A nanobody against a helical surface of a bacterial acetyltransferase

The starting design was a 113-residue nanobody modelled against a helical stretch of 2,3,4,5-tetrahydropyridine-2,6-dicarboxylate N-acetyltransferase from Planctomycetota, possibly a single domain of the enzyme. No experimental measurements were used, and all structures and binding effects are computational predictions.

Target: MDGPVYPKLGRGVYIAPTAYVAGHVTLGDECTVMHQVVIRGDVSRIVIGARVNVQDGTIVHTKTGVDMAIADDVGIGHRAVVHCLRVGPHSLIGIGSIVLDDAVIGRDCIVAAGAVVPPGMQVPDGRVVAGVPARVVRDVRETDREYITFVIENYRRLNREHVAGKFPNAAPGG

Starting nanobody: DVQLQASGGGSVQAGGSLRLSCVASQNISIFKLFGWYRQVPGSQRERVALIGNGNGVDAGSVEGRFTISRDNAKNSIYLQMNNLKPEDSAVYYCRALTDNSYWGQGTQVTVSS

Modelled complex:
Amino acid sequence: MDGPVYPKLGRGVYIAPTAYVAGHVTLGDECTVMHQVVIRGDVSRIVIGARVNVQDGTIVHTKTGVDMAIADDVGIGHRAVVHCLRVGPHSLIGIGSIVLDDAVIGRDCIVAAGAVVPPGMQVPDGRVVAGVPARVVRDVRETDREYITFVIENYRRLNREHVAGKFPNAAPGG
Amino acid sequence: DVQLQASGGGSVQAGGSLRLSCVASQNISIFKLFGWYRQVPGSQRERVALIGNGNGVDAGSVEGRFTISRDNAKNSIYLQMNNLKPEDSAVYYCRALTDNSYWGQGTQVTVSS
């Protein structure tokens, strides 16, 4: 393949004007990519499922030769760094957290805000991890699962509102 | 211990509207998430709508016809149900979510064709 490589986008994807989404990237249906996000699939494939929100300032990349997968119904908080192997479905990656090479986040997990998930850490399904370096601190409760659902559904609403132009950028410099 | 009292159910013809209310026994500002759920006999409770501190979201199954809202001054959560269909007939429950989960008693909604 000698020509340019373009991402593959599902239906209903919103990509903010200041985001950079390039290379071997797949975004499933109804994904929301907010401002100043970088999703860079230039050294490996990045496959992102449906209804994933990638919030402002987040960086999604992986190491050379290691394809990365983010499953359906994942929320990725502001200014996170997702540089891992896999994130399981219906999981929340907290604001400002860092998920490092070869780490695996299970289904229904929460990575707490500011946590640093060390390389290769295997987070089982249904766990909350926190700290630097991150450790399992408790099981996810039913109320956590409902909150993850709320975040995902809230960003689906925000997606539609941004596509409809509800929040136009201010005109700086007048 | 939080008590939630749901009301506003009743019978209505298809295409009609109802507004459900849920009044809490204490200040609802301490709760981060509230929801409305419904249950038909023989099925699990189905999430209908959720609200945090801002705008609410409704489930896809209600096709944009329901709106959840909250009024902290009145310790109340509401569900505005528009363009009702017979498949919306169910017992509706409100729920407050923190580290624990608190349920109200149900209110019956019956939609006739």

Numbering is sequential along each chain; every residue cited from 141 upward belongs to the target, and all others to the nanobody. Framework Tyr37 and Arg47 and CDR3 Arg95 converged on Glu146, with Arg95 also reaching Glu142. Leu33, Leu50 and Val57 lay against Phe150. CDR3 met Thr143 and Arg141 at one end of the site, and CDR2 met Arg157 at the other.

The first step, Asn55Arg, replaced a CDR2 residue that rested against Arg157. The interface was predicted to become neither stronger nor weaker, and the substitution was set aside. Arg55 formed a salt bridge with Glu161 but lay near the like charges of Arg157 and Lys166, so attraction and repulsion may have cancelled.

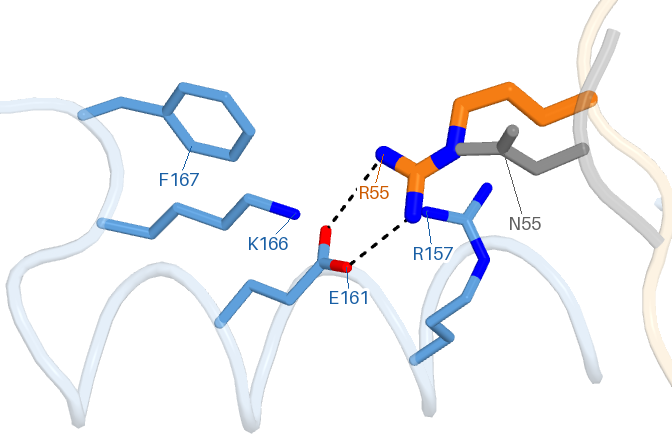
Asn55Arg near target Arg157, Glu161 and Lys166, with the old side chain gray, the new one orange and target residues blue. Each close-up shows one of several predicted models, with close polar atoms joined by dashes; a bond that most other predictions lack is treated as absent in the text.

Asp99Asn removed the charge from a CDR3 residue paired with Arg141. It yielded a binder computed to be about equivalent to the starting design, and was not kept. A hydrogen bond to Arg141 replaced the salt bridge, suggesting that a neutral polar partner sufficed.

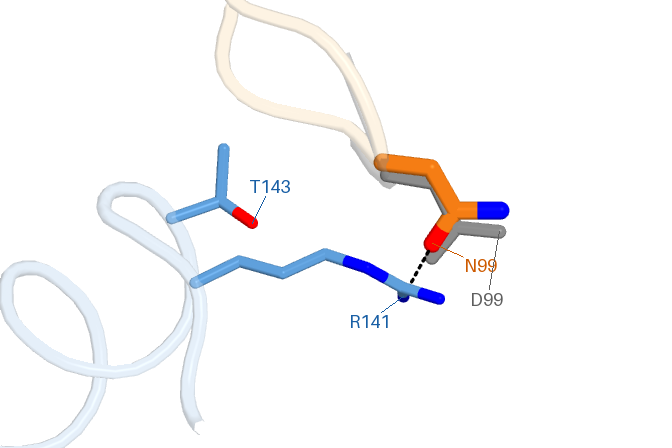
Asp99Asn with target Arg141 and Thr143.

Ile28Leu/Asn55Asp altered a CDR1 residue without lasting target contact, together with the asparagine beside Arg157. Predicted binding improved, and this became the best design so far. Asp55 formed a salt bridge with Arg157 while Leu28 stayed off the target; the Asp99 backbone gained a hydrogen bond to Thr143, and Arg47 lost its bridge to Glu146. The new charge pair was a plausible cause, though neither substitution was tested alone.

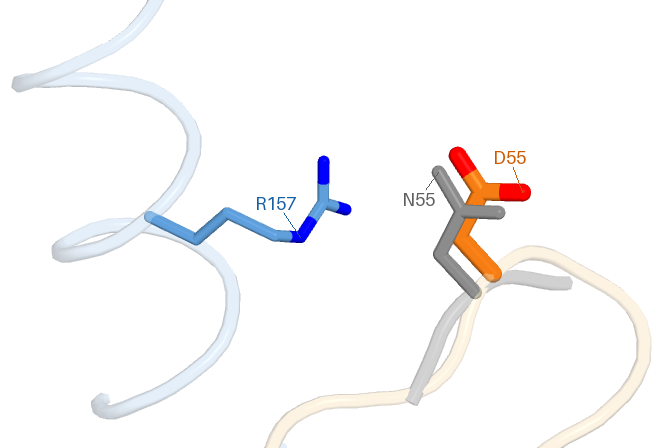
Asn55Asp with target Arg157.

Asn100Arg changed a CDR3 residue that only grazed Thr143. It increased the predicted affinity and was carried forward. Arg100 made equally little contact, but the Arg47 bridge to Glu146 returned while the Asp99 bridge to Arg141 disappeared, so the benefit may have been indirect.

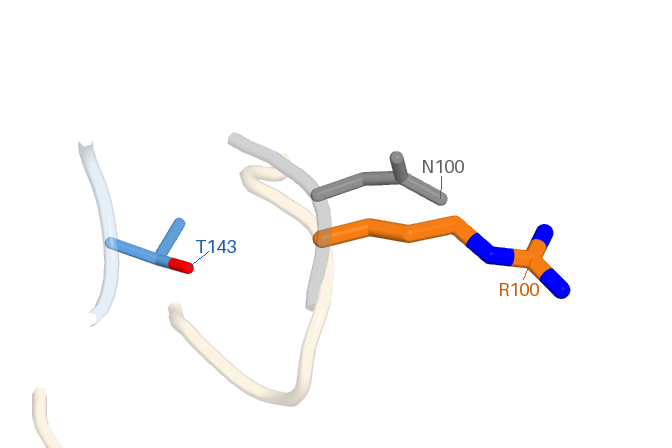
Asn100Arg with target Thr143.

Arg95Tyr replaced the CDR3 arginine that bridged Glu142 and Glu146. The predicted effect was much weaker binding, and Arg95 was retained. The variant could not be placed reliably on the target, probably because a neutral ring could not balance two neighboring carboxylates.

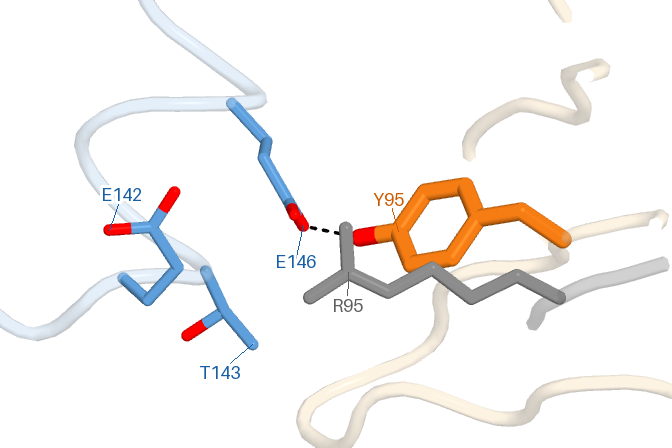
Arg95Tyr with target Glu142, Thr143 and Glu146.

Arg100Leu put a hydrophobic side chain at the position skirting Thr143. The interface was predicted to weaken, and the arginine stayed. Leu100 hardly touched the target and Asp99 regained its bridge to Arg141, so the contacts did not explain the loss.

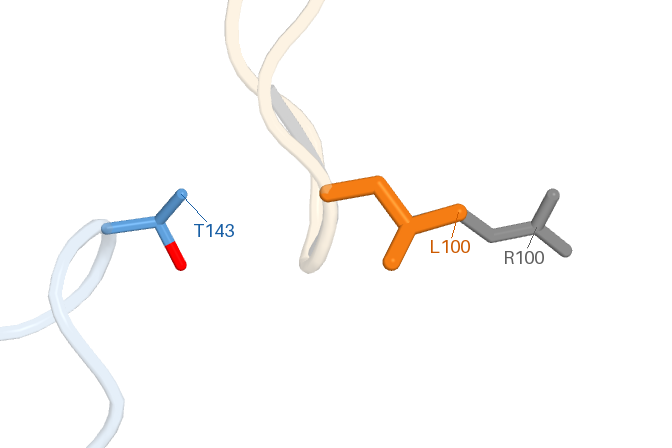
Arg100Leu with target Thr143.

Leu97Met changed a CDR3 residue packed against Thr143 and Glu146. It yielded a tighter binder in the prediction and was adopted. Met97 kept both partners, the Thr98 backbone recovered a hydrogen bond to Thr143 seen in the starting design, and Asp99 settled against Arg141. The flexible, unbranched side chain may have let the loop seat better.

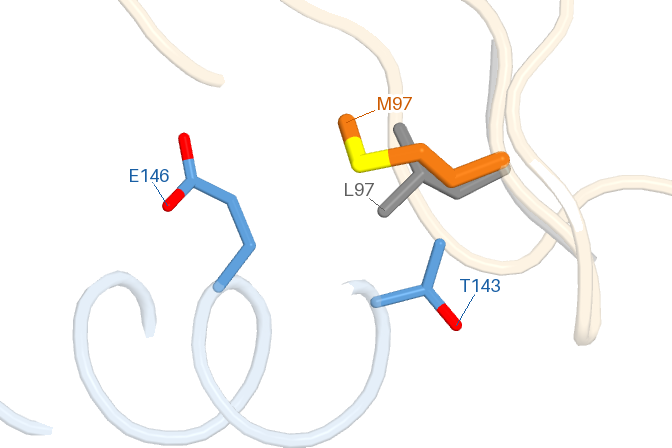
Leu97Met with target Thr143 and Glu146.

Gly52Arg added a long, charged side chain where CDR2 just brushed Phe150. Predicted binding deteriorated sharply, and the variant was discarded. No dependable complex emerged, perhaps because there was too little room beside the target's aromatic ring.

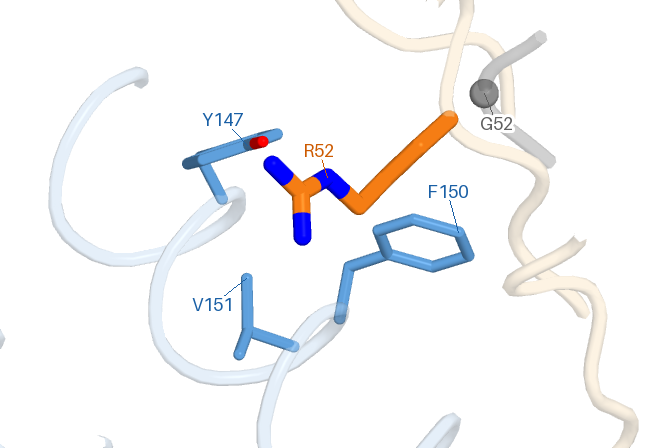
Gly52Arg laid onto the earlier design's pose, with target Tyr147, Phe150 and Val151.

Ser29Glu introduced an acid at a CDR1 position with no persistent target contact. It did not appreciably alter the computed affinity and was not kept. Glu29 also stayed clear of the target, presumably leaving its charge to the solvent.

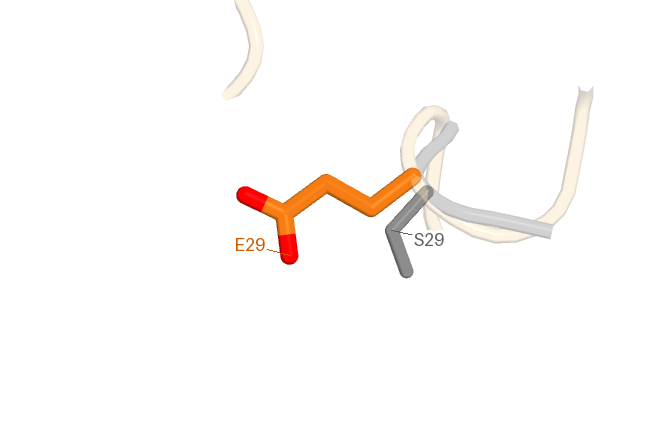
Ser29Glu, with no target residue close enough to be drawn.

Leu50Ile/Arg100Asn reshaped a CDR2 contact with Phe150 and restored the original residue near Thr143. The predicted effect was weaker binding, so both were dropped. Ile50 still lay on Phe150 and Asn100 remained marginal, but Tyr37 no longer packed against Glu146. Undoing the earlier gain at position 100 could have accounted for the loss, leaving the effect of isoleucine uncertain.

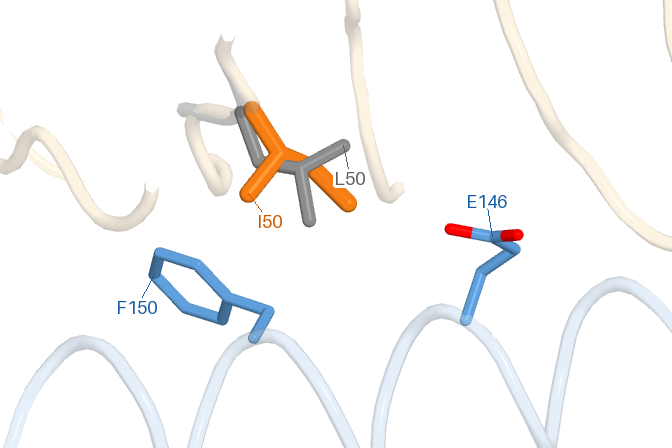
Leu50Ile with target Glu146 and Phe150.

Asp55Phe/Met97Thr replaced both the partner of Arg157 and the methionine lying on Thr143 and Glu146. The interface was predicted to become far weaker, and the pair was rejected. The binding arrangement was left uncertain. Losing the charge pair, shortening the packing side chain or both could have been responsible.

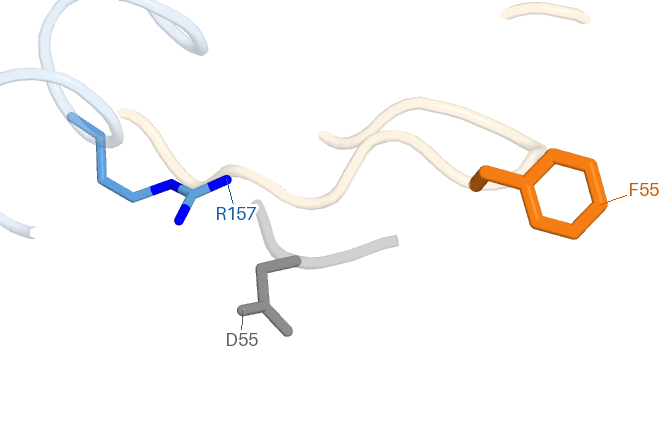
Asp55Phe laid onto the earlier design's pose, with target Arg157.

Gly56Leu enlarged a CDR2 residue in slight contact with Arg157. It yielded a binder predicted to be looser and was not retained. Leu56 found no steady partner, Asp55 lost its salt bridge, and Val57 left Phe150 and Glu153. The bulky side chain seemed to have displaced the loop.

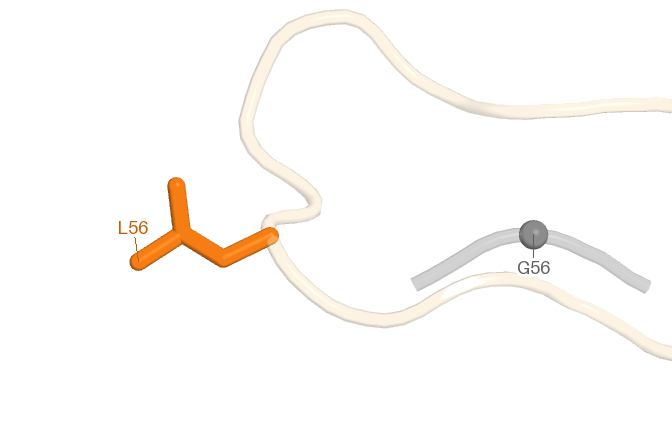
Gly56Leu with the old binder laid onto the new pose and no target residue close enough to be drawn.

Asp55Glu/Met97Tyr lengthened the acid paired with Arg157 and put a ring at the contact with Thr143 and Glu146. Computed binding deteriorated greatly, and neither was kept. Glu55 merely skimmed Phe150 and Arg157. Tyr97 held both contacts, but Glu146 lost its packing with Tyr37 and its bridge to Arg47. Either larger side chain might have shifted the nanobody; preserving the negative charge was not enough in this combination.

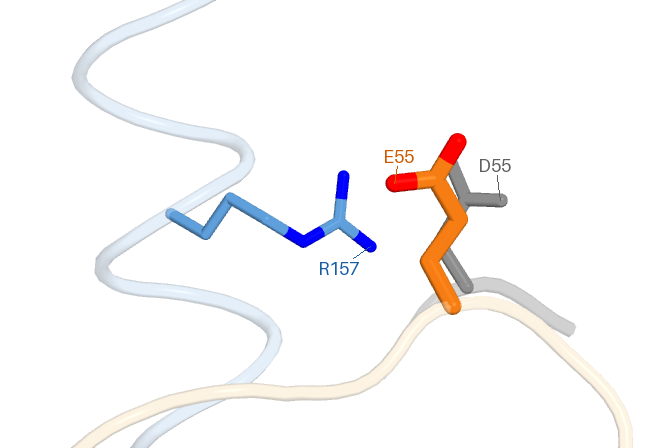
Asp55Glu with target Arg157.

Arg100Gly removed the side chain at the fringe of Thr143. The predicted affinity was essentially unaltered, and Arg100 remained. Glycine touched Thr143 just as lightly. Since it matched arginine where leucine and asparagine had not, positive charge was apparently unnecessary, and the preference at this position stayed unexplained.

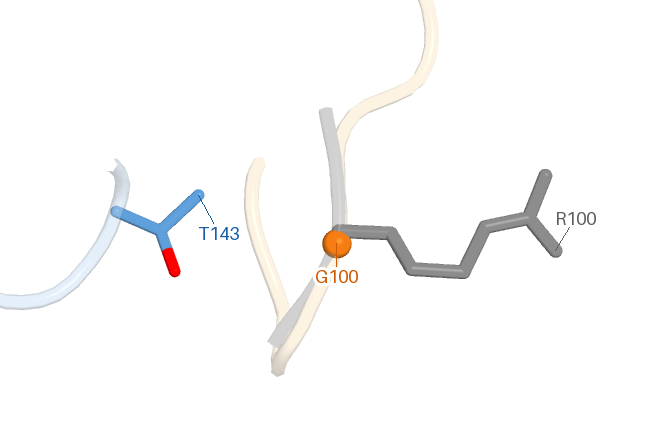
Arg100Gly with target Thr143.

Leu33Phe/Asp99Glu enlarged a CDR1 residue packed on Glu146 and Phe150, along with the aspartate contacting Arg141 and, through its backbone, Thr143. The predicted effect was much weaker binding, and the pair was abandoned. No trustworthy docked structure resulted. A ring may have crowded the center of the interface, although the longer acid could also have contributed.

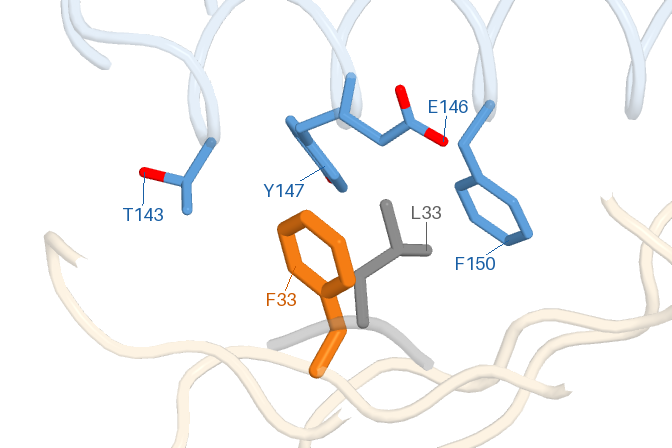
Leu33Phe with target Thr143, Glu146, Tyr147 and Phe150.

Arg95Tyr/Ser101Ala replaced the arginine spanning Glu142 and Glu146 and a CDR3 serine at the margin of Glu142 and Thr143. The interface was predicted to become far weaker, and the best design so far stood. As with Arg95Tyr alone, the placement was unreliable, suggesting that alanine did not compensate for the missing salt bridges.

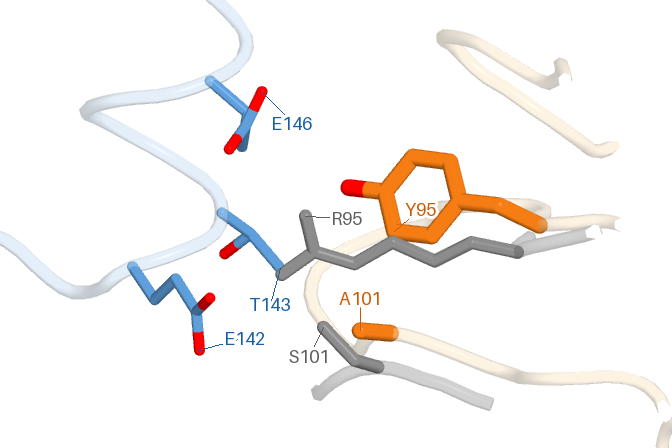
Arg95Tyr/Ser101Ala with target Glu142, Thr143 and Glu146.

Gly56Ala added a methyl group to the CDR2 glycine that lightly touched Arg157. It yielded a tighter binder by computation and was carried forward. The Ala56 backbone hydrogen-bonded to Arg157, and Asp55 gained packing and a hydrogen bond with Asn154. Alanine may have steadied the loop without the bulk of leucine.

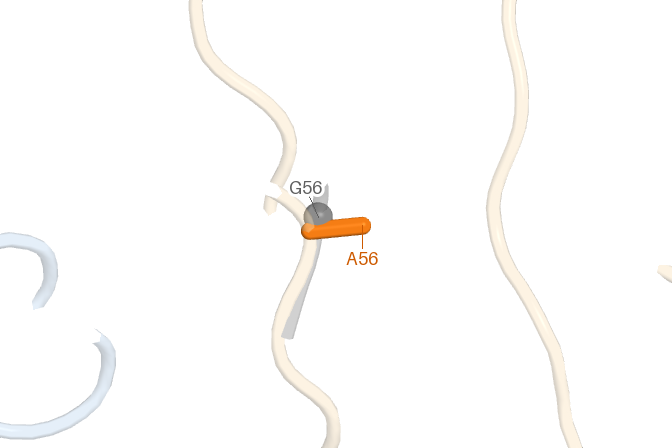
Gly56Ala, with no target residue close enough to be drawn.

Gly52Thr placed a small, branched side chain at the glancing contact with Phe150. Predicted binding deteriorated severely, and the glycine was kept. As with arginine, no convincing complex was obtained, which suggested that the position needed either the space or the backbone freedom that glycine allows.

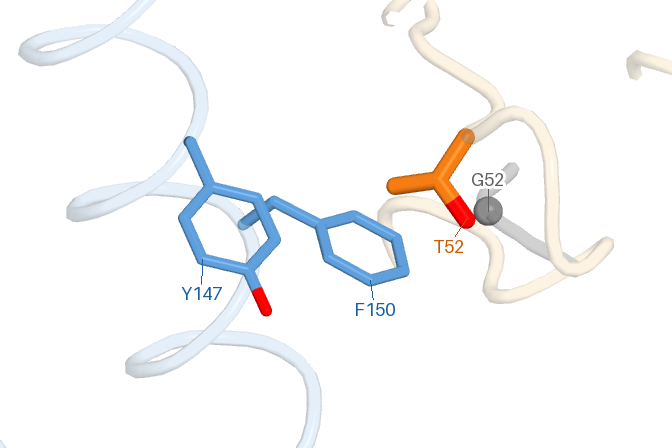
Gly52Thr with target Tyr147 and Phe150.

The best design overall carried Ile28Leu/Asn55Asp/Gly56Ala/Leu97Met/Asn100Arg and was predicted to bind far better than the starting nanobody. Its confidently modelled interface also included Lys32 of CDR1, which packed against Thr143 and formed a salt bridge with Asp144.

Final nanobody: DVQLQASGGGSVQAGGSLRLSCVASQNLSIFKLFGWYRQVPGSQRERVALIGNGDAVDAGSVEGRFTISRDNAKNSIYLQMNNLKPEDSAVYYCRAMTDRSYWGQGTQVTVSS

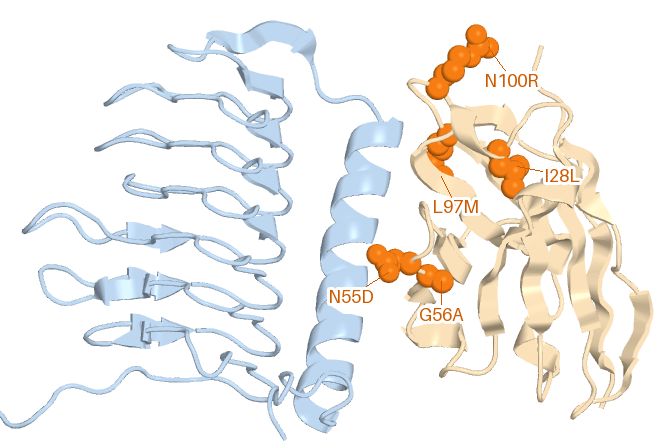
The final complex, with the target pale blue, the nanobody pale orange and the side chains that differ from the start as orange spheres.

For this target, the predictions favored complementary charges around a closely fitted hydrophobic center. The acidic patch of Glu142 and Glu146 was best met by Arg95, with Tyr37 and Arg47 also engaging Glu146. Phe150 was covered by aliphatic Leu33, Leu50 and Val57, with glycine at position 52. Near Asn154 and Arg157, the favored design had a short acid at position 55 and a small alanine at 56. Near Thr143 it had flexible Met97 and backbone hydrogen bonds from residues 98 and 99, while position 100 served equally with arginine or glycine. The predictions argued against tyrosine at 95, either side chain tried at 52, and leucine at 56 or 100. Larger residues at 33, 55 and 99, and tyrosine or threonine at 97, also warranted caution, although these were tested only in pairs.